Designing a minibinder against an HPt domain-containing protein from Alphaproteobacteria

Target sequence: MGGPASRMLTPEAYRKANAALEEVIPPIDDEVRRLLQELQDALQAKQAGGRDVMWNNAHEIRGLAGTVRKVTLGQAANLICHYLNDTAADFIPDQGVMQTIVVVAHQALREDADTDPMIKVLVQDGARAVLAQRHREGRD

Starting minibinder: GSLFVEFFESLLGDEFTRRKHEYFLPILRGIKERGSPEEKREIYRYVAEELAEVPDVEEASGEFAAKVPEEKRAALAEIRRFLAENFPEEAAA

The two are predicted to dock like this:
């Protein structure tokens, strides 16, 4: 949790720290896009090692999304993690379900995606697709 | 709100990732290069005090649990070293 009152920063220190953080937002955006593309490539390759790449990249995107203020991107990445949890290392995920979520993640990269009610609907649809697919695969 | 505080607290807690750590050091470098003496002293104190309170051992869960604590511990040690090397006046005060 945030520190007790003895650890509060002055407004000037908060502004300086936030300004320094803002300077790393563009390279974080670039990294998120690279991670998503690598995940998509792994999905299309349909190789045994791809599951780990997809899970690791989704986990990293989920961790960075808050920094770039993209809540729905974090939610899409979390759906990928949830779909791939408890699977074997050589698991080949369903292409349709994964592509659905990857499309949502790409839509969530748009500048104002977090205020777009259609993106929220797409995330909810993705969540339902993950739940249904896990059930078809005998998980849950 | 304070994006910096949220970023740092997530790095210390359950949302640790290697990528977050890699971006935190450039943030500190920016503060070193552009901060007033007072700003640097306050940021140093905040970061150092929060690091001192992180437990040495965390129970891990999930499929990445054992690796995350080791990577997190190494990352925090790197931040401590960065502070000592790059904020020497603040550390001495």
């Amino acid at each position: 949790m945030g520190g007790p009152a003895s650890r509060m920063l002055t407004p000037e220190a908060y502004r300086k720290a936030n300004a320094a953080l803002e300077e790393v937002i563009p390279p974080i955006d670039d990294e998120v896009r690279r991670l998503l593309q690598e995940l998509q490539d792994a999905l299309q390759a349909k190789q045994a090692g791809g599951r780990d790449v997809m899970w690791n990249n989704a986990h990293e995107i989920r961790g960075l999304a808050g920094t770039v203020r993209k809540v729905t991107l974090g939610q899409a990445a979390n759906l990928i993690c949830h779909y791939l949890n408890d699977t074997a290392a050589d698991f080949i995920p369903d292409q349709g379900v994964m592509q659905t979520i990857v499309v949502v993640a790409h839509q969530a990269l748009r500048e104002d995606a977090d205020t777009d009610p259609m993106i929220k609907v797409l995330v909810q649809d993705g969540a339902r697709a993950v739940l249904a697919q896990r059930h078809r695969e005998g998980r849950d | 709100g304070s994006l910096f505080v949220e970023f740092f607290e997530s790095l210390l807690g359950d949302e640790f990732t290697r990528r977050k750590h890699e971006y935190f050091l450039p943030i500190l470098r920016g503060i070193k290069e552009r901060g007033s003496p007072e700003e640097k002293r306050e940021i140093y104190r905040y970061v150092a005090e929060e690091l001192a309170e992180v437990p040495d051992v965390e129970e891990a869960s999930g499929e990445f649990a054992a690796k995350v604590p080791e990577e997190k511990r190494a990352a925090l040690a790197e931040i401590r070293r960065f502070l000592a090397e790059n904020f020497p006046e603040e550390a001495a005060a």

All structures and binding effects described here are computed predictions, not measurements.

1. With L3→D + K20→E + E49→Y in place, predicted binding is far weaker than for the starting design, which remains the running best. The variant has no reliable bound structure. Originally, binder L3 rests on target L21, K20 hydrogen-bonds to the backbone of target G63 and lies against L64, and E49 forms a salt bridge with target R7. Putting carboxylates beside two leucines may be costly, but the three effects cannot be separated.

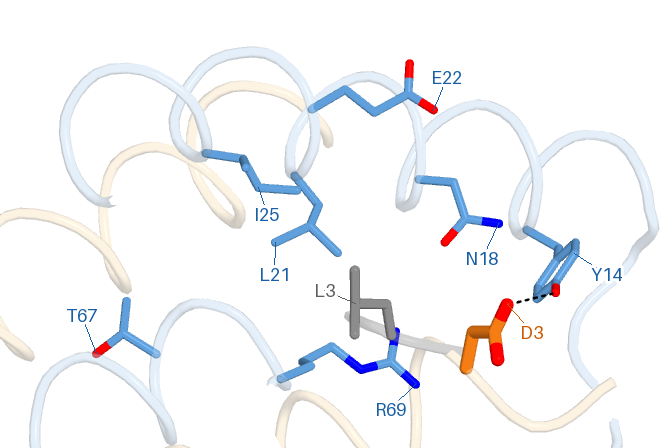
L3→D near target N18, L21 and E22, with the old side chain in gray, the new one in orange and target residues in blue. These views use one predicted model apiece and draw its polar contacts as dashes; only those that persist from model to model count as bonds in the text.

2. The F7→M + Y23→W + E49→Q variant's predicted affinity decreases. Binder M7 keeps the phenylalanine's contacts with target L21 and T67. In helix 2, W23 covers target V24, P27 and I28 but loses the tyrosine's hydrogen bond to the P27 backbone, while Q49 gives up the salt bridge to target R7. The lost polar interactions may outweigh the added packing.

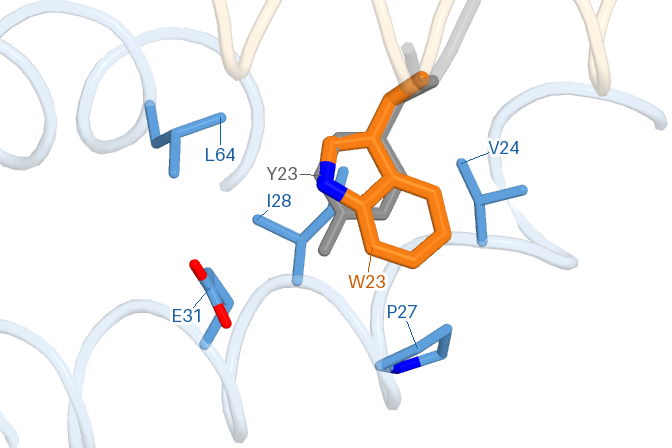
Y23→W beside target V24, P27 and I28.

3. Given S2→A + G35→P, modelled binding drops sharply, and no convincing complex emerges. Binder S2 had rested against target Y14, while G35, in the loop after helix 2, only grazed target K16. Such modest contacts do not explain the loss. One possibility is that proline cannot adopt the backbone shape that glycine allows in this turn.

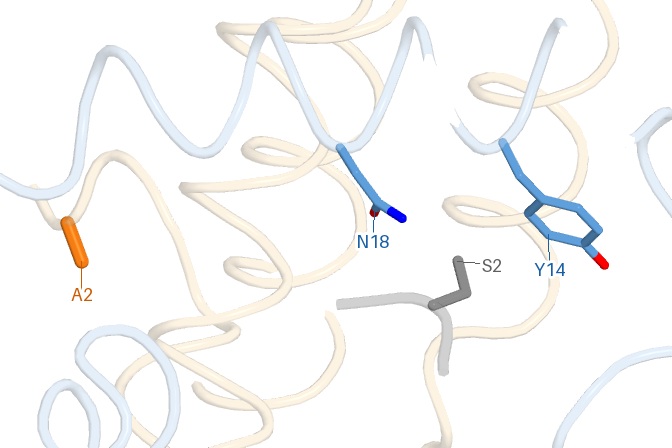
S2→A near target Y14 and N18, with the variant overlaid on the earlier design's pose.

4. Applied to this binder, L3→M + T17→A + R19→A is predicted to be highly detrimental, leaving its placement uncertain. Besides altering the contact with target L21, it strips two polar side chains: binder T17 had hydrogen-bonded to target E60, and R19 had formed a salt bridge with target E31. Alanine can do neither, which plausibly leaves this acidic patch without partners.

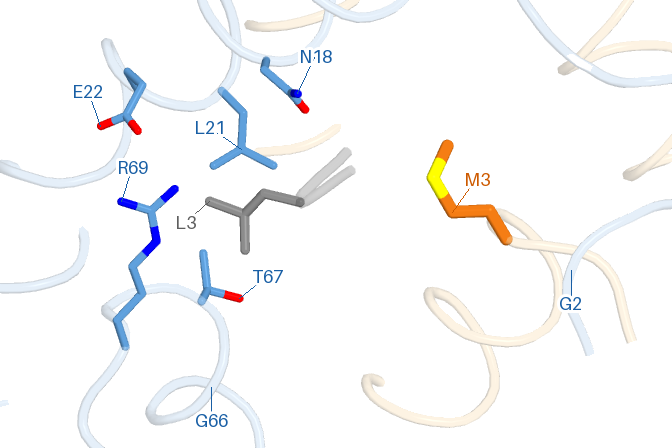
L3→M near target N18, L21 and T67, with the variant overlaid on the earlier design's pose.

5. With E39→Q + K40→R + E50→M, computed binding is much weaker than for the running best, and no dependable pose is found. All three sit in binder helix 3, where K40 had no steady target contact. E39 and E50 had paired with target K16 and R7, respectively, so neutralizing both removes two charge attractions along one helix, a possible cause of the loss.

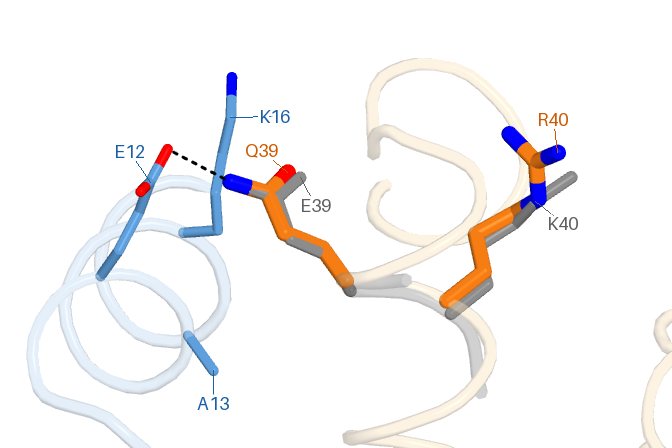
E39→Q + K40→R near target E12, A13 and K16.

6. The I31→L + E50→F + F64→Y variant's expected affinity decreases steeply, again without a trustworthy complex. Binder I31 had packed on target A17, and F64 on target W55. Those two replacements are conservative, whereas phenylalanine at 50 cannot form a salt bridge with target R7. Losing that pairing is a suspect shared with the previous variant, though neither isolates it.

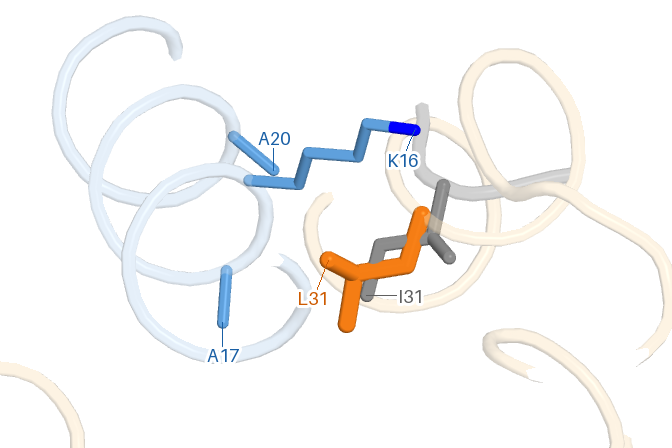
I31→L beside target K16, A17 and A20.

7. Modelled binding drops with E39→Q + E53→S. Binder Q39 still lies against target K16 and gains a hydrogen bond to target E12, but the salt bridge to K16 is gone. The short S53 scarcely reaches target R7, losing another. Although binder F64 picks up a contact with target D52, the result suggests that these basic target residues favor acidic partners.

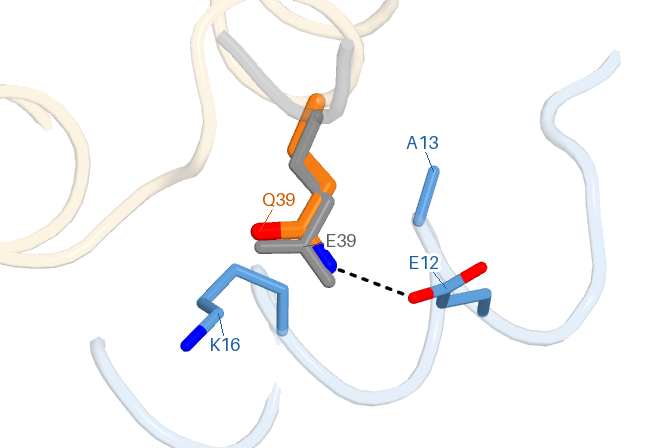
E39→Q near target E12, A13 and K16.

8. F7→M + I43→V + F64→N is predicted to be very harmful to binding, with no credible docked arrangement. Binder F7 had contacted target L21 and T67, I43 target A13, and F64 target W55. M7 preserved its contacts in variant 2, so suspicion leans toward the smaller side chains at 43 and 64, or toward the combined loss of nonpolar surface.

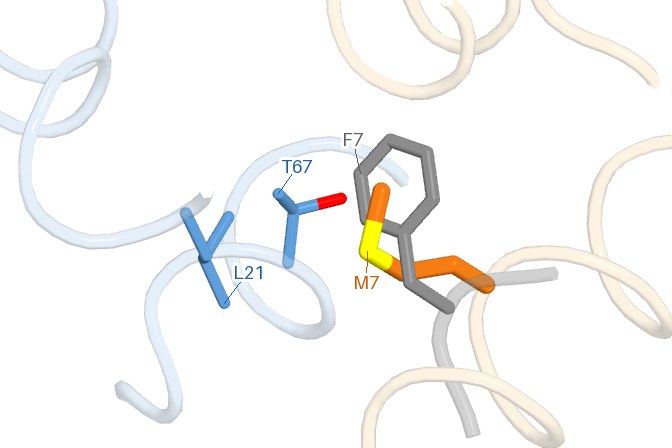
F7→M beside target L21 and T67.

9. With R19→K + I27→M + Y46→Q in place, predicted binding is far weaker, and the binder has no well-defined position. Binder R19 had engaged target E31 and E60, I27 sat against target A20, L21 and V24, and Y46 lay on target R7 and L9. Lysine keeps the charge and methionine stays nonpolar, so shape may matter, as may the missing aromatic ring. The starting design is still the running best.

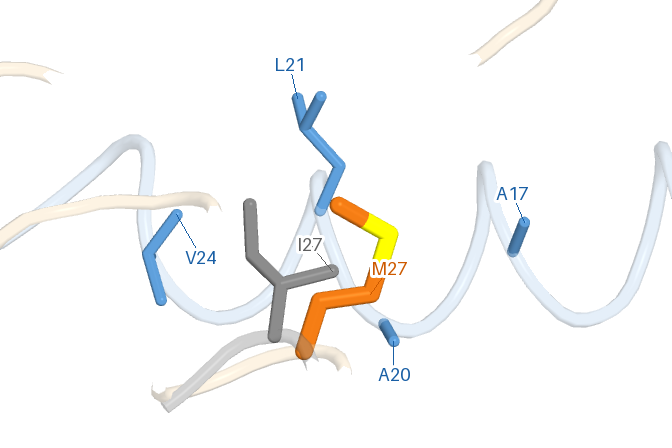
I27→M near target A20, L21 and V24, with the variant overlaid on the earlier design's pose.

10. The R34→K + E42→Q + A77→E variant's predicted affinity increases, making it the running best. Binder K34 retains a backbone hydrogen bond to target K16, though the arginine's salt bridge to target E23 is absent here. Q42 hydrogen-bonds to target T10 just as glutamate did, and E77 has no steady target contact. Binder I43 also loses touch with target A13, so the contacts do not explain the gain.

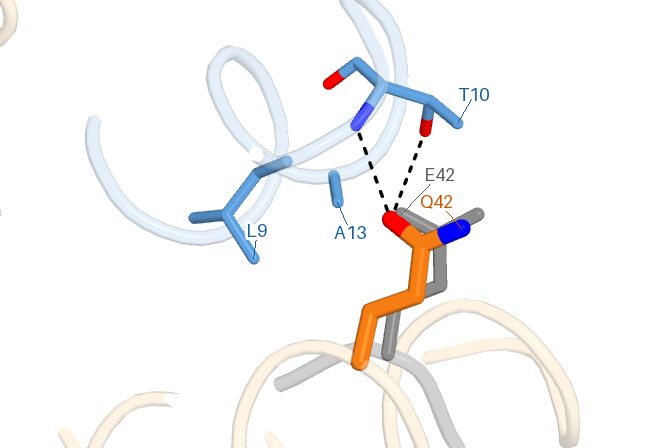
E42→Q beside target L9, T10 and A13.

11. Given E15→M + P26→T + E58→S, computed binding rises, and all three are carried forward. In a binder loop, E15 only brushed target G63, whereas M15 packs on both R62 and G63. In helix 2, T26 settles against target V24, which proline hardly reached. S58 stays off the interface. Binder Y23, I31 and I43 add contacts with target V24, A20 and A17, respectively, suggesting a snugger fit along that target helix.

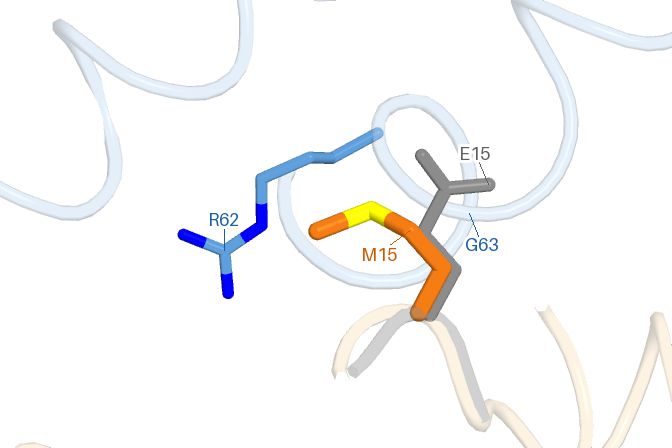
E15→M beside target R62 and G63.

12. Applied to the running best, S2→G + P69→A is predicted to be beneficial, and both are kept. Glycine gives up the serine's contact with target Y14 and hydrogen bond to target N18, while position 69 in helix 4 makes no steady contact either way. Elsewhere, binder Y23 gains a hydrogen bond to target E31 and R18 a backbone hydrogen bond to target E60, although binder E49 loses its salt bridge to target R7. The benefit may come indirectly, through a small shift in fit.

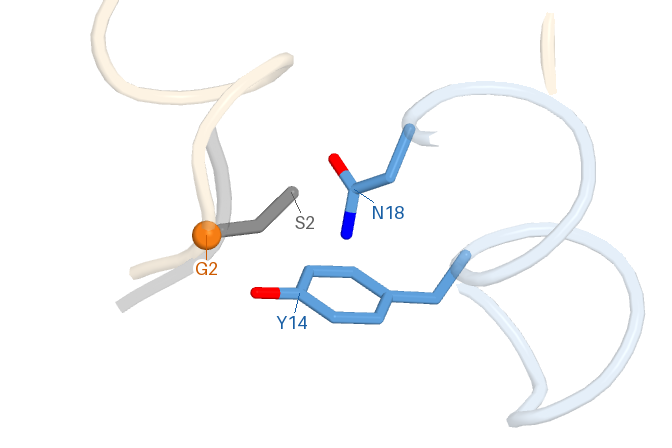
S2→G near target Y14 and N18.

13. With Y23→I + G35→D, modelled binding is far weaker than for the running best. Binder Y23 had touched target V24, P27, I28, E31 and L64, hydrogen-bonding to E31 and the P27 backbone. Isoleucine, shorter and lacking a hydroxyl, reaches only I28. D35 makes no steady contact, and binder T26 leaves target V24. The tyrosine's loss is a likely cause, though replacing the loop glycine may contribute.

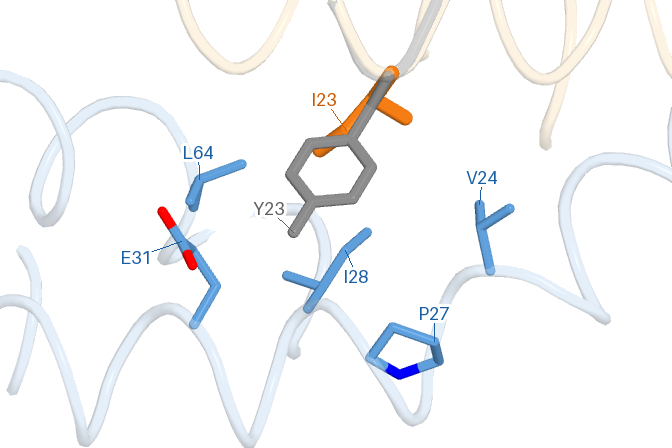
Y23→I near target V24, P27, I28, E31 and L64.

14. The F4→L + M15→Y + I43→Y variant's computed affinity decreases greatly. Binder L4 touches target A17 and L21 but loses the backbone hydrogen bond to N18. Y15 moves from target G63 to R62 and hydrogen-bonds to N78, while Y43 trades target K16 for L9 and a hydrogen bond to the A13 backbone. Meanwhile, binder Y23 loses its hold on target P27, so the bulkier side chains may gain local contacts by displacing the binder.

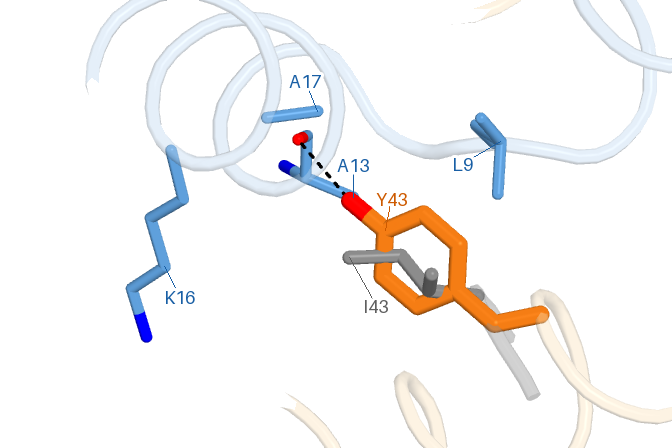
I43→Y near target L9, A13, K16 and A17.

15. Predicted binding drops heavily given Y23→L + E39→R + R45→L. Binder L23 touches only target I25, abandoning the tyrosine's whole network. R39 puts a positive charge beside target K16 where there had been a salt bridge, and L45 merely skims target S6. Binder R19 also stops packing on target E31 and E60. Both the missing ring and the charge repulsion probably hurt.

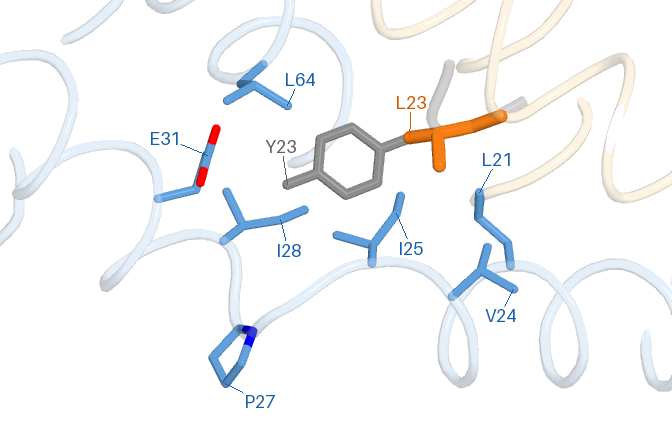
Y23→L near target V24, I25, P27 and I28.

16. G2→S + M15→E + Q42→E is predicted to be roughly neutral, and the running best stands. All three restore starting residues. Binder S2 regains target Y14 and N18, E15 packs on target G63 as methionine did, and E42 keeps the hydrogen bonds to target T10. Unless their effects cancel, these positions are tolerant, and the earlier gains may owe more to the accompanying replacements.

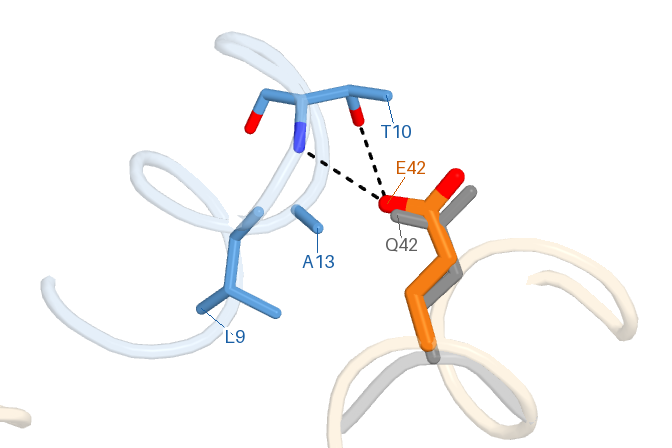
Q42→E beside target L9, T10 and A13.

17. With F16→Y + K34→S + E39→H in place, expected binding is weaker than for the running best. Binder Y16 preserves the backbone hydrogen bond to target H59. S34 loses both the backbone hydrogen bond to target K16 and the salt bridge that K34 makes with target E23 in the running best. H39 shifts to target E12 and A13, giving up its pairing with K16. Again, lost charge pairs are a plausible explanation.

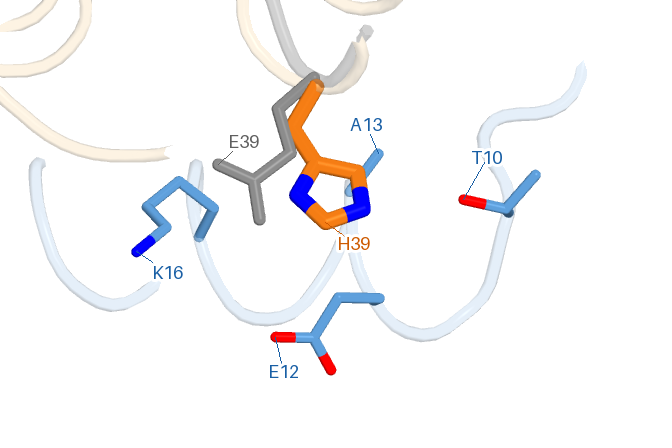
E39→H near target E12, A13 and K16.

18. The F4→R + R18→I variant's predicted affinity decreases sharply. Binder F4 had packed on target A17 and made a backbone hydrogen bond to N18, whereas R4 only grazes target Y14. I18 keeps the backbone hydrogen bond to target E60, but binder Y23 loses target E31. A charged side chain probably suits the nonpolar site at A17 poorly, although I18 may share the responsibility.

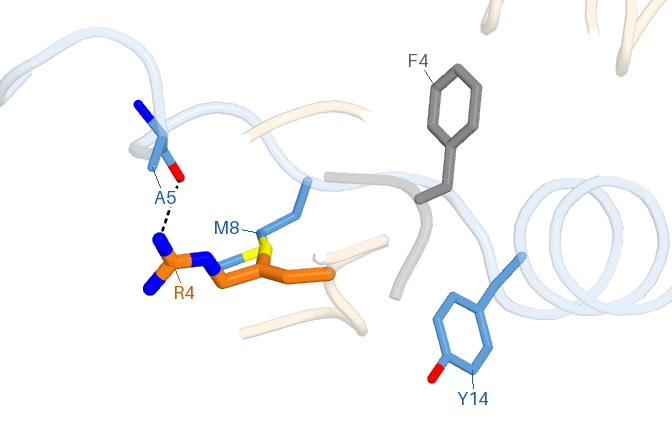
F4→R near target A5, M8 and Y14, with the old binder overlaid on the new pose.

The best design overall is variant 12, carrying S2→G + E15→M + P26→T + R34→K + E42→Q + E58→S + P69→A + A77→E. It has a confidently modelled interface and is predicted to bind far better than the starting design.

Final sequence: GGLFVEFFESLLGDMFTRRKHEYFLTILRGIKEKGSPEEKRQIYRYVAEELAEVPDVSEASGEFAAKVAEEKRAALEEIRRFLAENFPEEAAA

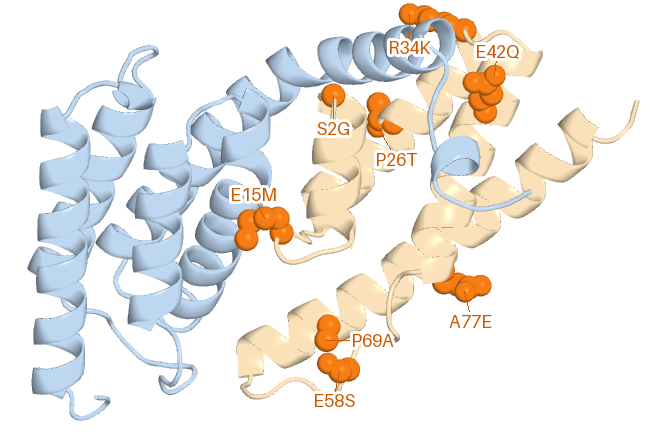
The final complex, with the target in pale blue, the binder in pale orange and side chains that differ from the start as orange spheres.

So what does this target want? Since replacements always came in groups, individual preferences are inferences. The predictions favor nonpolar cover for the target helix bearing A17, A20, L21 and V24, supplied by binder L3, F4, F7, I27, I31 and I43. Tyrosine appears to suit binder position 23, where it combines broad packing with hydrogen bonds to target P27 and E31; variants with tryptophan, isoleucine or leucine there all fare worse. Binder Y46 and F64 add aromatic contacts with target L9 and W55.

Around this core, the predictions favor complementary charges: binder E39 for target K16, E50 and E53 for target R7, R19 for target E31, and a basic residue at 34 for target E23. Hydrogen-bonding side chains at binder 17 and 42 serve target E60 and T10. Positions 2, 15 and 42 appear to allow some choice.

The predictions argue against neutralizing or reversing those charge pairs, putting charged residues at binder 3 or 4, changing the size of I43, or replacing the loop glycine at 35.